Student: The target is a PRC-barrel domain-containing protein from Actinomycetota, possibly just one domain of it: MAEDDTEVGESIEITELVDDDGNVIGTVVDDVMVVTSEDGSIVEETIDVFDADGNLVVEEDVVDVYDADGNLVAEAGEILIEE

The starting design is a 66-residue minibinder: KKLRIIFFFLRDPDNGKGKLRITIIVEDDDGDEDVEEYILYLEGIKDIRLIIRYIFLSIIYEVLYN

The predicted pose of the binder on its target:
């Protein structure tokens, strides 16, 4: 009987963007979720970009599908830019 | 005004070639949409992640620096 040992991991990283004078001009929040099994992996990444005032200005949502050998077989996503 | 970029990529597992569809939608304040579509045929699938990352970084640069 085959057992599908599915693992789920999540990583959230926050990065500040600075100009040459050291002023924070934006903040990037990168949330990655990985679902891995013997059949392959699904990776979902949400990246939110905030300006210096805290407004959400760019958002990327991407889903990647990998086969068991680690090859990317499909990707779907959207980037939204607010004005 | 809103800018939305939608992308889909599918790889042919037999030969590793892929097709990337990129749709760019610009919606003005009146709700009118202007749609541009690009189709790229890729020999190597590793390049798709670089293309998308380049686009995203270019957008961040334009939004935050300009």
């Amino acid at each position: 009987m085959a057992e599908d040992d599915t693992e789920v991991g999540e990583s959230i990283e926050i990065t500040e963007l600075v100009d040459d004078d050291g002023n924070v001009i934006g903040t990037v929040v990168d949330d990655v979720m990985v679902v891995t099994s013997e059949d392959g992996s699904i990776v979902e990444e949400t990246i939110d970009v905030f300006d210096a005032d805290g407004n959400l200005v760019v958002e990327e949502d991407v889903v990647d599908v990998y086969d068991a050998d680690g090859n990317l077989v499909a990707e779907a996503g959207e980037i939204l830019i607010e004005e | 005004k809103k800018l939305r970029i939608i992308f889909f990529f599918l790889r042919d597992p037999d030969n590793g070639k892929g097709k990337l569809r990129i749709t760019i939608i610009v919606e003005d304040d009146d709700g009118d949409e202007d749609v541009e579509e690009y189709i790229l045929y890729l020999e190597g699938i590793k390049d798709i992640r670089l293309i998308i990352r380049y686009i995203f970084l270019s957008i961040i640069y334009e939004v935050l620096y300009n």

How does it sit on the target?

Tutor: The binder's first strand pairs, backbone to backbone, with the target strand running from Val73 to Ile81. The binder's helix lays Phe56, Ile59, Ile60 and Val63 across a hydrophobic patch that includes target Ile47, Val49, Val58 and Ile79. All structures and outcomes here are inferred from computational predictions, with nothing measured. Each round is compared with the reference, the best design so far.

Student: Binder Phe9 touches target Leu72, Ala74 and Glu75, and shares a backbone hydrogen bond with Glu75. Does F9V push affinity up or down?

Tutor: Down, by prediction. The binder no longer has a reliable placement, perhaps because valine is too short to cover the surface the ring occupied.

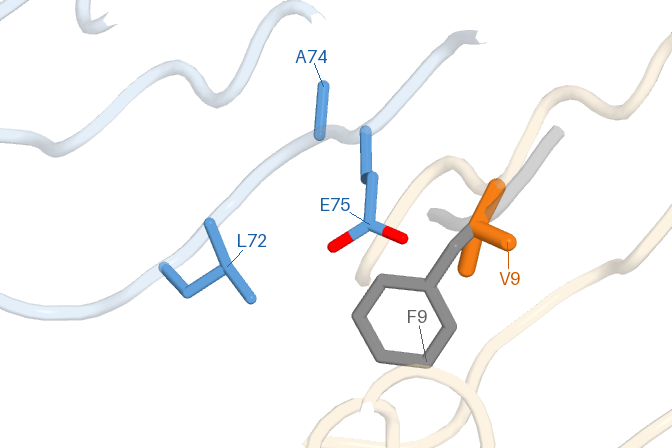
F9V is shown beside target Leu72, Ala74 and Glu75, with the old side chain gray, the new one orange and target residues blue. These views use one predicted model apiece and draw its polar contacts as dashes; the discussion ignores those that don't recur across predictions.

Student: True or false: F9Y, at that same site, would boost affinity.

Tutor: False; predicted affinity stays about level. Tyrosine keeps the backbone bond and the packing against target Leu72 and Glu75, though not Ala74. Its hydroxyl seems to add little, and Phe9 stays.

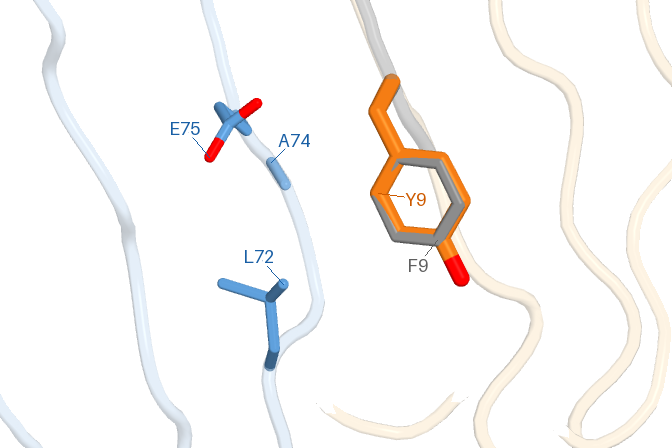
F9Y is shown with target Leu72, Ala74 and Glu75.

Student: Binder Phe8 rests on target Ala76, Leu10 grazes Val73 and Ala74, Arg11 pairs with and leans on Val73, and Tyr65 meets Ile25. Is F8K+L10A+R11Q+Y65F neutral for binding?

Tutor: No, it's predicted to be detrimental, and no dependable binding arrangement emerges. Losing hydrophobic side chains along the pairing strand may matter, but no single substitution can be blamed.

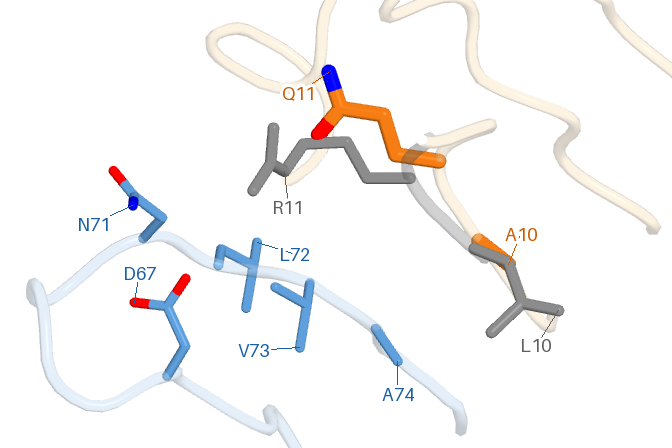
R11Q and L10A are shown near target Asp67, Asn71, Leu72, Val73 and Ala74.

Student: Binder Leu3 packs against target Ile81 and bonds to its backbone. Which way does L3M move affinity?

Tutor: Up, in the prediction, so Met3 enters the reference. It makes the same contacts as leucine, which leaves the gain unexplained.

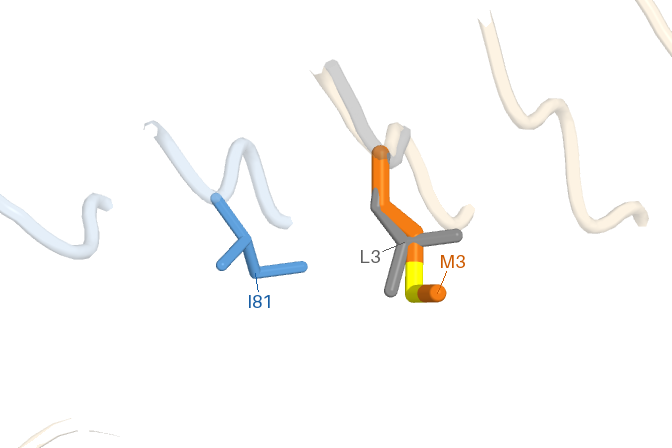
L3M is shown beside target Ile81.

Student: On the binder's helix, Val63 sits against target Val57 and Val58. True or false: V63A would strengthen binding.

Tutor: False; computed affinity falls. Alanine only brushes those valines, suggesting that this position needs more hydrophobic reach than a methyl group offers.

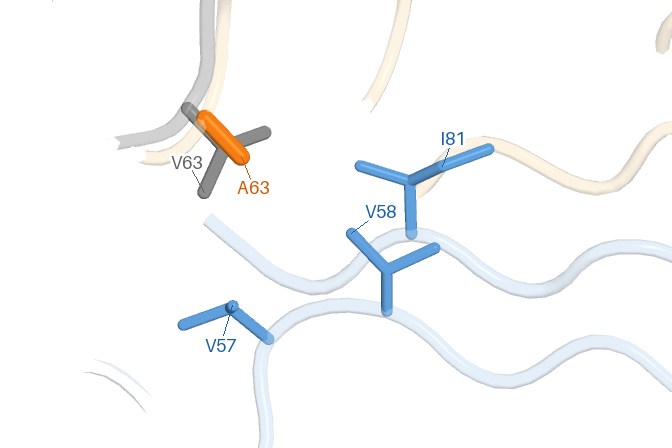
V63A is shown with target Val57, Val58 and Ile81.

Student: Binder Phe7 lies on target Gly77 and Ile79, Phe9 covers Leu72, Ala74 and Glu75, and Arg49 hydrogen-bonds to Tyr66. Is F7L+F9W+R49H a neutral change?

Tutor: No, modelled binding weakens. Leu7 keeps its backbone bond to target Gly77 but loses the packing, Trp9 covers Leu72, Val73 and Ala74, and His49 bonds to Glu75 instead of Tyr66. Binder Ile6 also leaves target Glu78, while Leu64 reaches Leu17. Losing the Phe7 ring is a plausible cost, though this round cannot separate the substitutions.

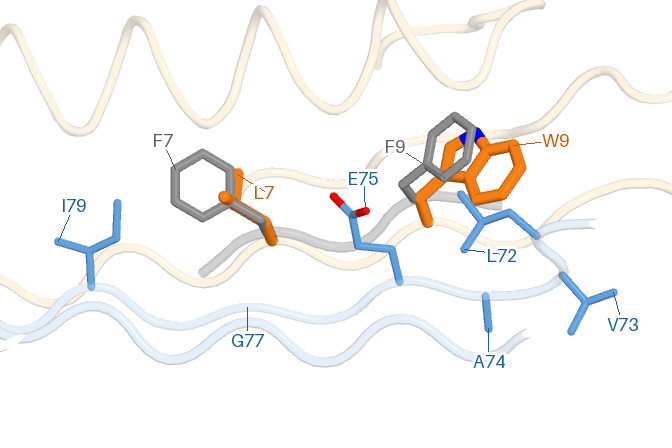
F7L and F9W are shown with target Leu72 through Glu75, Gly77 and Ile79.

Student: Binder Phe8 contacts target Ala76. What's your view of F8D: affinity up or down?

Tutor: Down, as predicted, and the binder's placement becomes uncertain. Aspartate is a poor strand former and brings negative charge toward an acidic target; either could contribute.

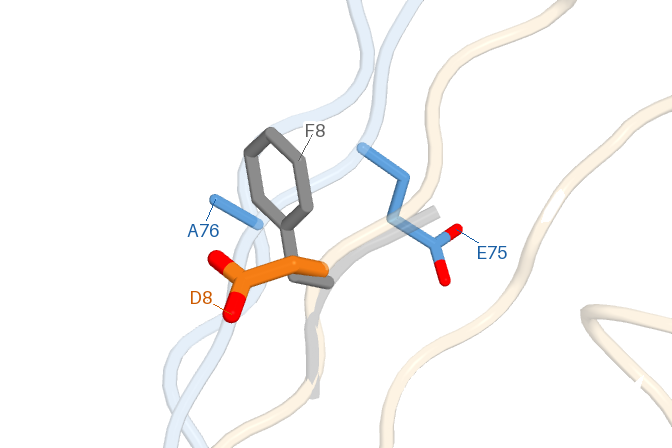
F8D is shown near target Glu75 and Ala76.

Student: Binder Phe7 touches target Gly77 and Ile79, Arg53 forms a salt bridge with Glu45, and Phe56 spans Ile47, Val49, Val58, Glu60 and Ile79. True or false: F7I+R53Y+F56H would raise affinity.

Tutor: False; expected affinity drops. Ile7 retains just the backbone bond, Tyr53 finds no lasting partner, and His56 touches and hydrogen-bonds to target Glu60 alone. Binder Ile6 and Leu64 also lose their packing. The combined loss of hydrophobic cover and a salt bridge probably accounts for it.

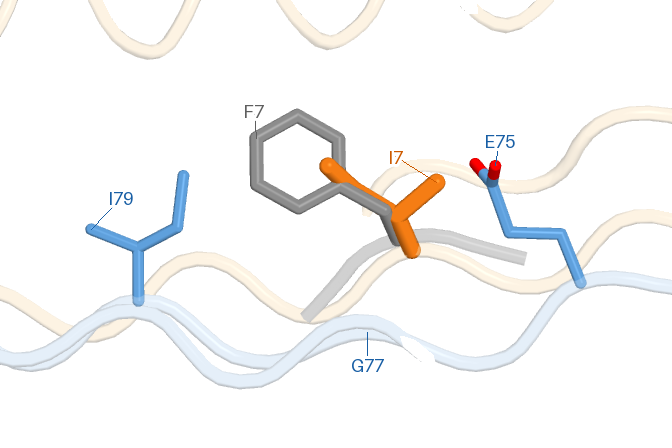
F7I is shown with target Glu75, Gly77 and Ile79.

Student: Asp30 is in a binder loop, without persistent target contact. Is D30K neutral as far as binding goes?

Tutor: Yes, about neutral in the prediction, so Asp30 stays. Lysine doesn't engage the target either; positive charge this far from the interface apparently offers little.

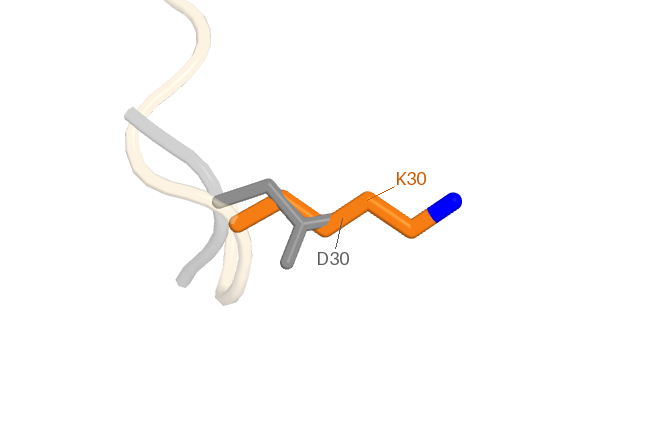
D30K is shown with no target residue close enough to draw.

Student: Ile48, in the binder loop before the helix, just grazes target Glu75. Does I48V raise or lower affinity?

Tutor: It raises predicted affinity and joins the reference. Val48 packs against target Leu72, so the smaller side chain may let this loop settle more snugly.

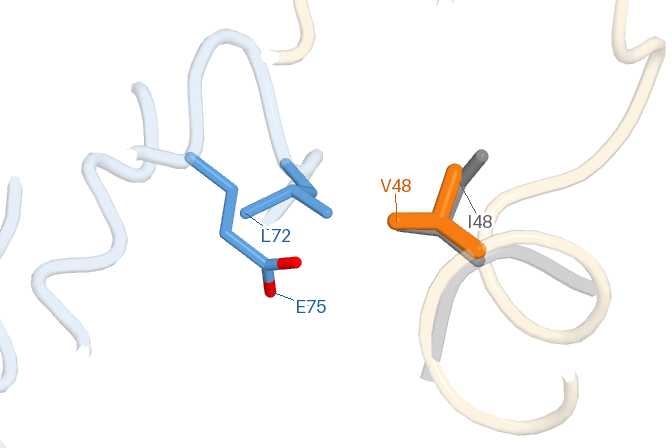
I48V is shown beside target Leu72 and Glu75.

Student: Binder Ile5 makes a backbone hydrogen bond with target Ile79. True or false: I5Y would improve binding.

Tutor: False; modelled affinity goes down. Tyr5 keeps the bond and packs against target Ile79 and Ile81, but binder Phe7 loses contact with target Val62, Glu75 and Ala76. The new ring may crowd its neighbour on the same face of the strand.

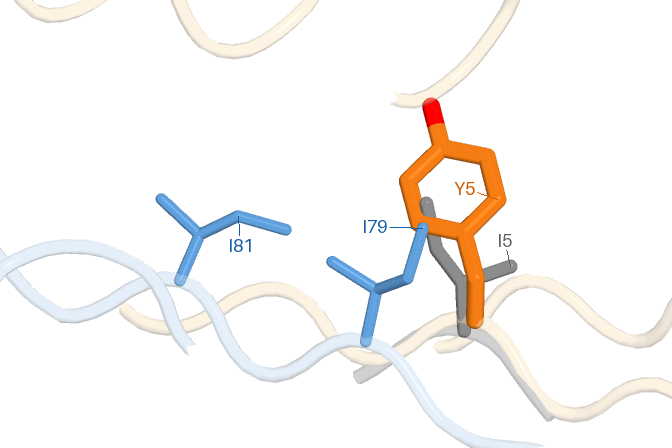
I5Y is shown with target Ile79 and Ile81.

Student: Binder Phe9 still lies over target Leu72, Ala74 and Glu75. Is F9W on its own neutral?

Tutor: No, it's predicted to be beneficial, and it is carried forward. Trp9 keeps the backbone bond to target Glu75 and covers Leu72, Val73 and Ala74. Binder Val48 gains contact with target Glu75, and Arg49 with Leu72. The broader ring seems to fill this region better, which suggests that its earlier companions, F7L and R49H, masked a useful substitution.

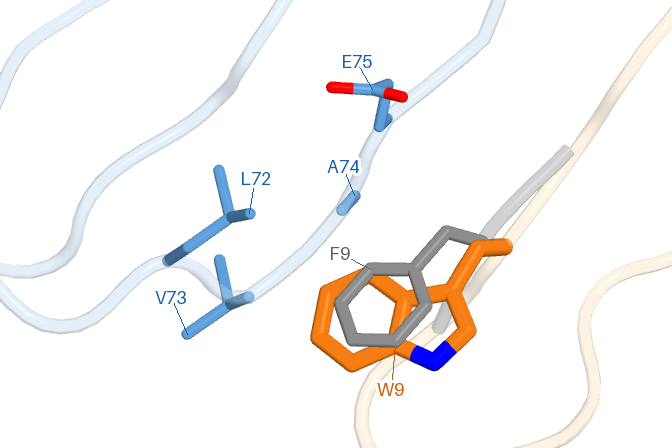
F9W is shown with target Leu72, Val73, Ala74 and Glu75.

Student: Binder Lys1 and Arg11 pair with target Glu83 and Val73, respectively. Binder Ile59 touches target Val58, Ile79 and Ile81, and Ile60 touches Val49. Does K1N+R11Y+I59A+I60V send affinity up or down?

Tutor: Up, as computed, and the whole set enters the reference. Asn1 and Tyr11 preserve the pairing, Ala59 reaches only target Ile81, and Val60 touches Val58 as well as Val49. Binder Pro13 now meets target Asn71 and Val73, and Trp9 trades Val73 for Glu75, while binder Ile5 and Val48 lose some packing. The Pro13 contacts may help, but this round alone cannot assign credit.

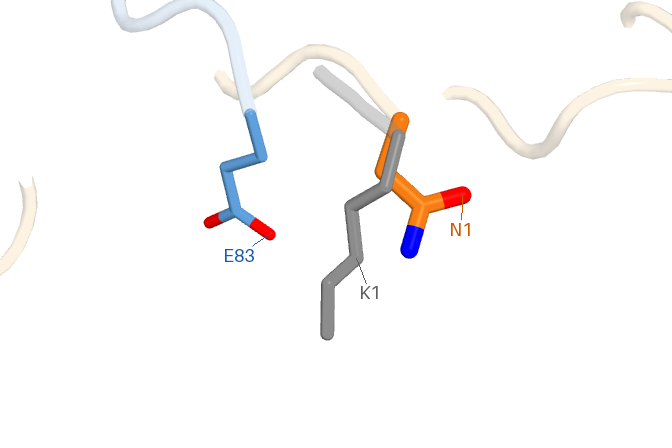
K1N is shown beside target Glu83.

Student: Binder Met3 pairs with and packs against target Ile81, Phe8 rests on Ala76, and binder Val26 has no regular target partner. True or false: M3R+F8S+V26D would boost affinity.

Tutor: True, predicted affinity goes up, making this the reference. Arg3 keeps methionine's contacts, Ser8 only skims target Glu75 and Ala76, and Asp26 stays off the interface. Arginine might suit the acidic surroundings, but the contacts don't explain the gain.

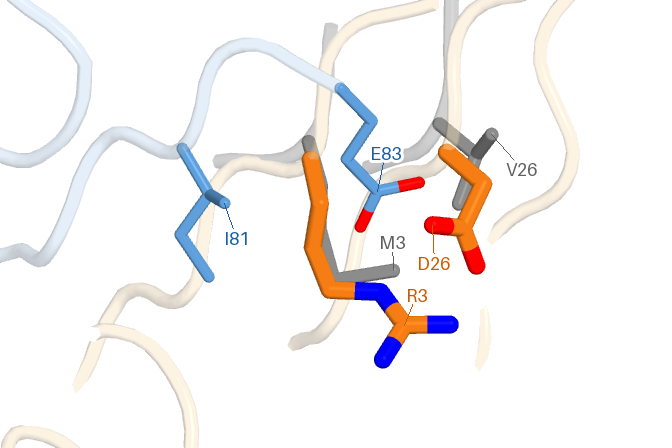
M3R and V26D are shown with target Ile81 and Glu83.

Student: Binder Arg3 now holds target Ile81, Ser8 skims Glu75 and Ala76, and Val63 covers Val57 and Val58, while binder Glu62 is unengaged. Is R3M+S8D+E62Y+V63A neutral?

Tutor: No, it's expected to weaken binding. Met3 keeps hold of target Ile81, Asp8 touches Ala76, and Tyr62 hydrogen-bonds to Glu83, but Ala63 loses Val58. Alanine at 63 and aspartate at 8 are each unfavourable alone in earlier rounds, so they are the likeliest causes.

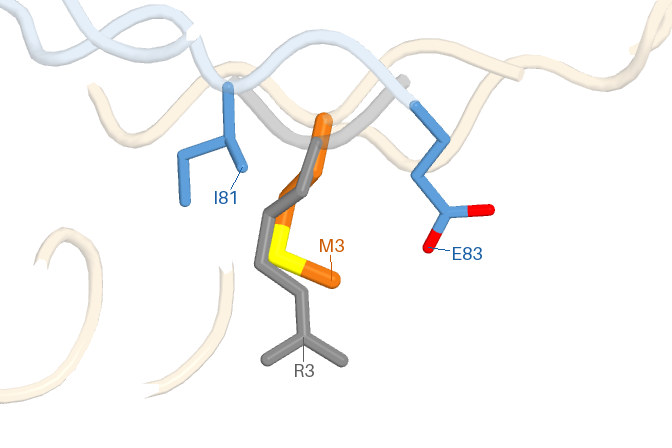
R3M is shown near target Ile81 and Glu83.

Student: Binder Lys2 lies against target Glu82. Would K2R move affinity up or down?

Tutor: Neither direction, the prediction suggests, so Lys2 remains. Arg2 adds a salt bridge to target Glu82 and contact with Leu80, while binder Leu10 leaves target Ala74. These may offset each other, and exposed salt bridges often contribute little.

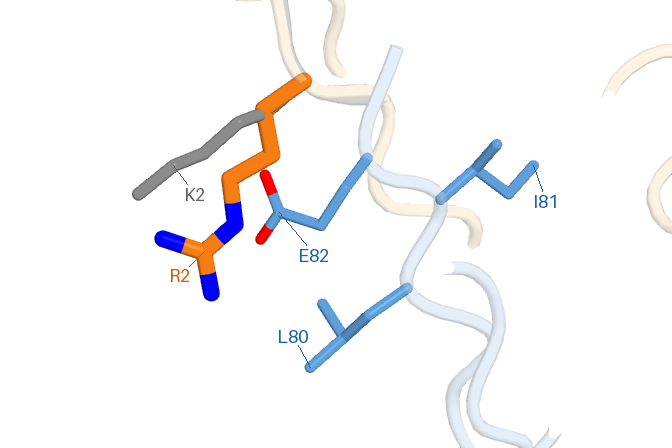
K2R is shown with target Leu80, Ile81 and Glu82.

Student: Binder Trp9 covers target Leu72, Ala74 and Glu75, Leu10 touches Ala74, and Asp47 touches Leu72. True or false: W9N+L10F+D47M would tighten binding.

Tutor: False; predicted affinity falls sharply. Asn9 keeps only its backbone bond, Phe10 still meets target Ala74, and Met47 comes away from the target. Binder Phe7 and Pro13 lose some packing, although binder Arg4, Ile6 and Ile45 gain some. Removing the aromatic ring at 9 is a likely contributor, consistent with F9V, but it isn't isolated here.

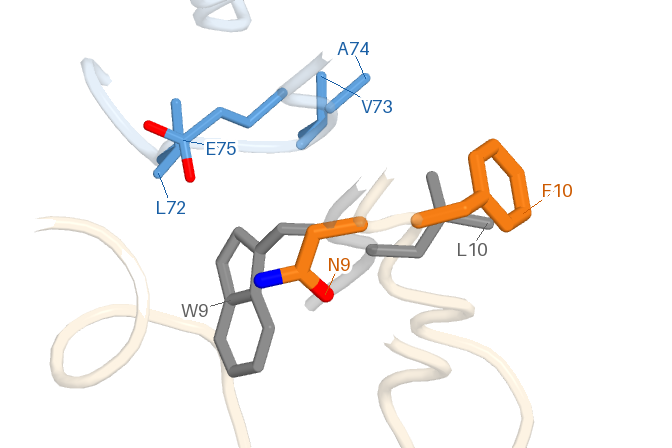
W9N and L10F are shown with target Leu72, Val73, Ala74 and Glu75.

Student: Binder Tyr11 leans on target Val73 and bonds to its backbone. Is the reversal Y11R a neutral change?

Tutor: No, it's computed to be detrimental. Arg11 makes those same contacts, but binder Pro13 loses target Asn71 and Val73. Tyrosine may therefore help indirectly, by positioning the loop that follows it.

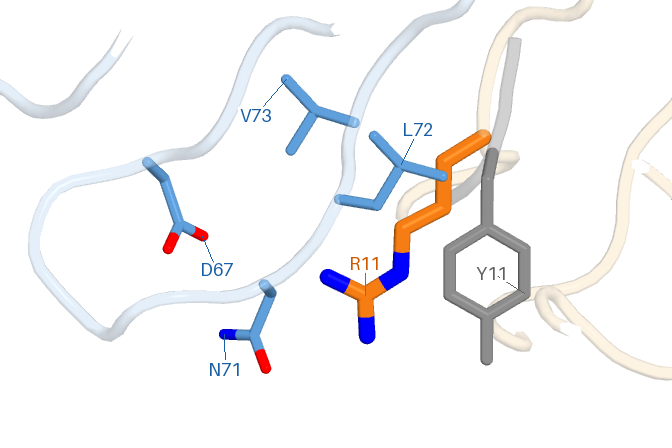
Y11R is shown near target Asp67, Asn71, Leu72 and Val73.

Student: Gly18, on the binder's second strand, makes no sustained contact with the target. Does G18S push affinity up or down?

Tutor: Far down, in the prediction. Ser18 doesn't engage the target either, yet the binder shifts. Its Arg3 now pairs with target Glu83 instead of Ile81, Arg4 meets Glu82, and binder Asn1 and Lys2 lose their partners. Glycine may allow a backbone shape or tight fit that serine cannot, though the local contacts don't reveal the cause.

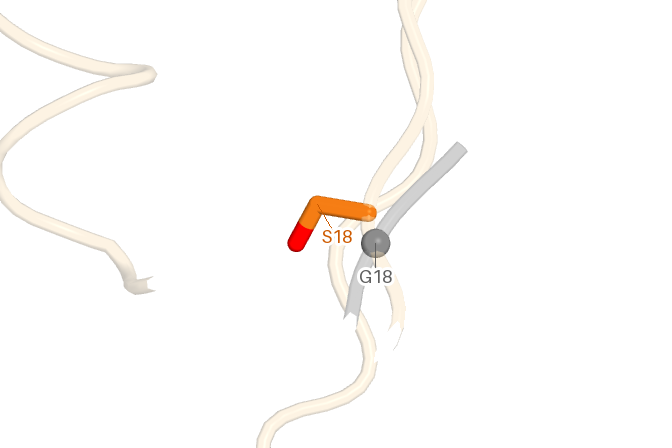
G18S is shown with the old binder laid onto the new pose and no target residue close enough to draw.

Student: Which design comes out best overall?

Tutor: The reference established by M3R+F8S+V26D, which is predicted to bind far better than the start, with a confidently modelled interface. Relative to the start, it carries K1N+L3R+F8S+F9W+R11Y+V26D+I48V+I59A+I60V.

Its sequence is: NKRRIIFSWLYDPDNGKGKLRITIIDEDDDGDEDVEEYILYLEGIKDVRLIIRYIFLSAVYEVLYN

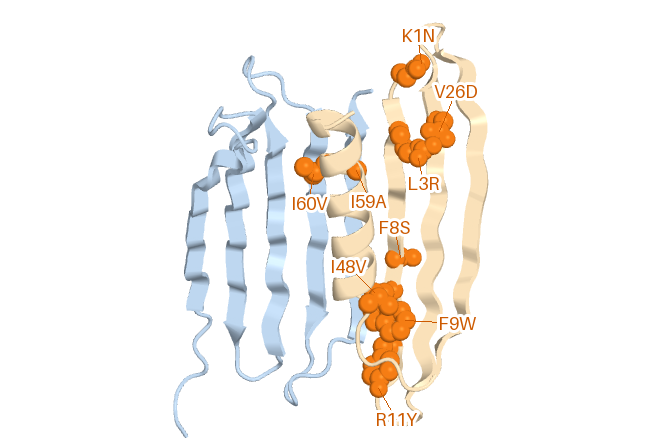
The whole final complex is shown with the target pale blue, the binder pale orange and the side chains that differ from the start as orange spheres.

Student: So what does this target want from a binder?

Tutor: The predictions favor a strand whose positions 1, 3, 5, 7, 9 and 11 pair with the backbone of target Glu83, Ile81, Ile79, Gly77, Glu75 and Val73. Binder position 9 does best with an aromatic ring over target Leu72 and Ala74, tryptophan above the others tried, and position 11 prefers tyrosine to arginine. Binder Phe7 packs broadly and looks worth keeping, although its replacements only appear in combinations. Position 3 accommodates long, flexible methionine or arginine.

On the binder's helix, they favor Phe56 over the target's hydrophobic patch and Val63 against target Val57 and Val58, with valine at 48 in the preceding loop. Binder Arg49 and Arg53 supply polar links to target Tyr66 and Glu45, though the evidence for them, as for Phe56, comes from grouped substitutions. Smaller residues are tolerated at 8, 59 and 60 in the combinations tried.

The predictions argue against a small side chain at binder position 9, tyrosine at 5, aspartate at 8 and alanine at 63. They also favor keeping Gly18, where even serine, without any lasting target contact, shifts the strand pairing.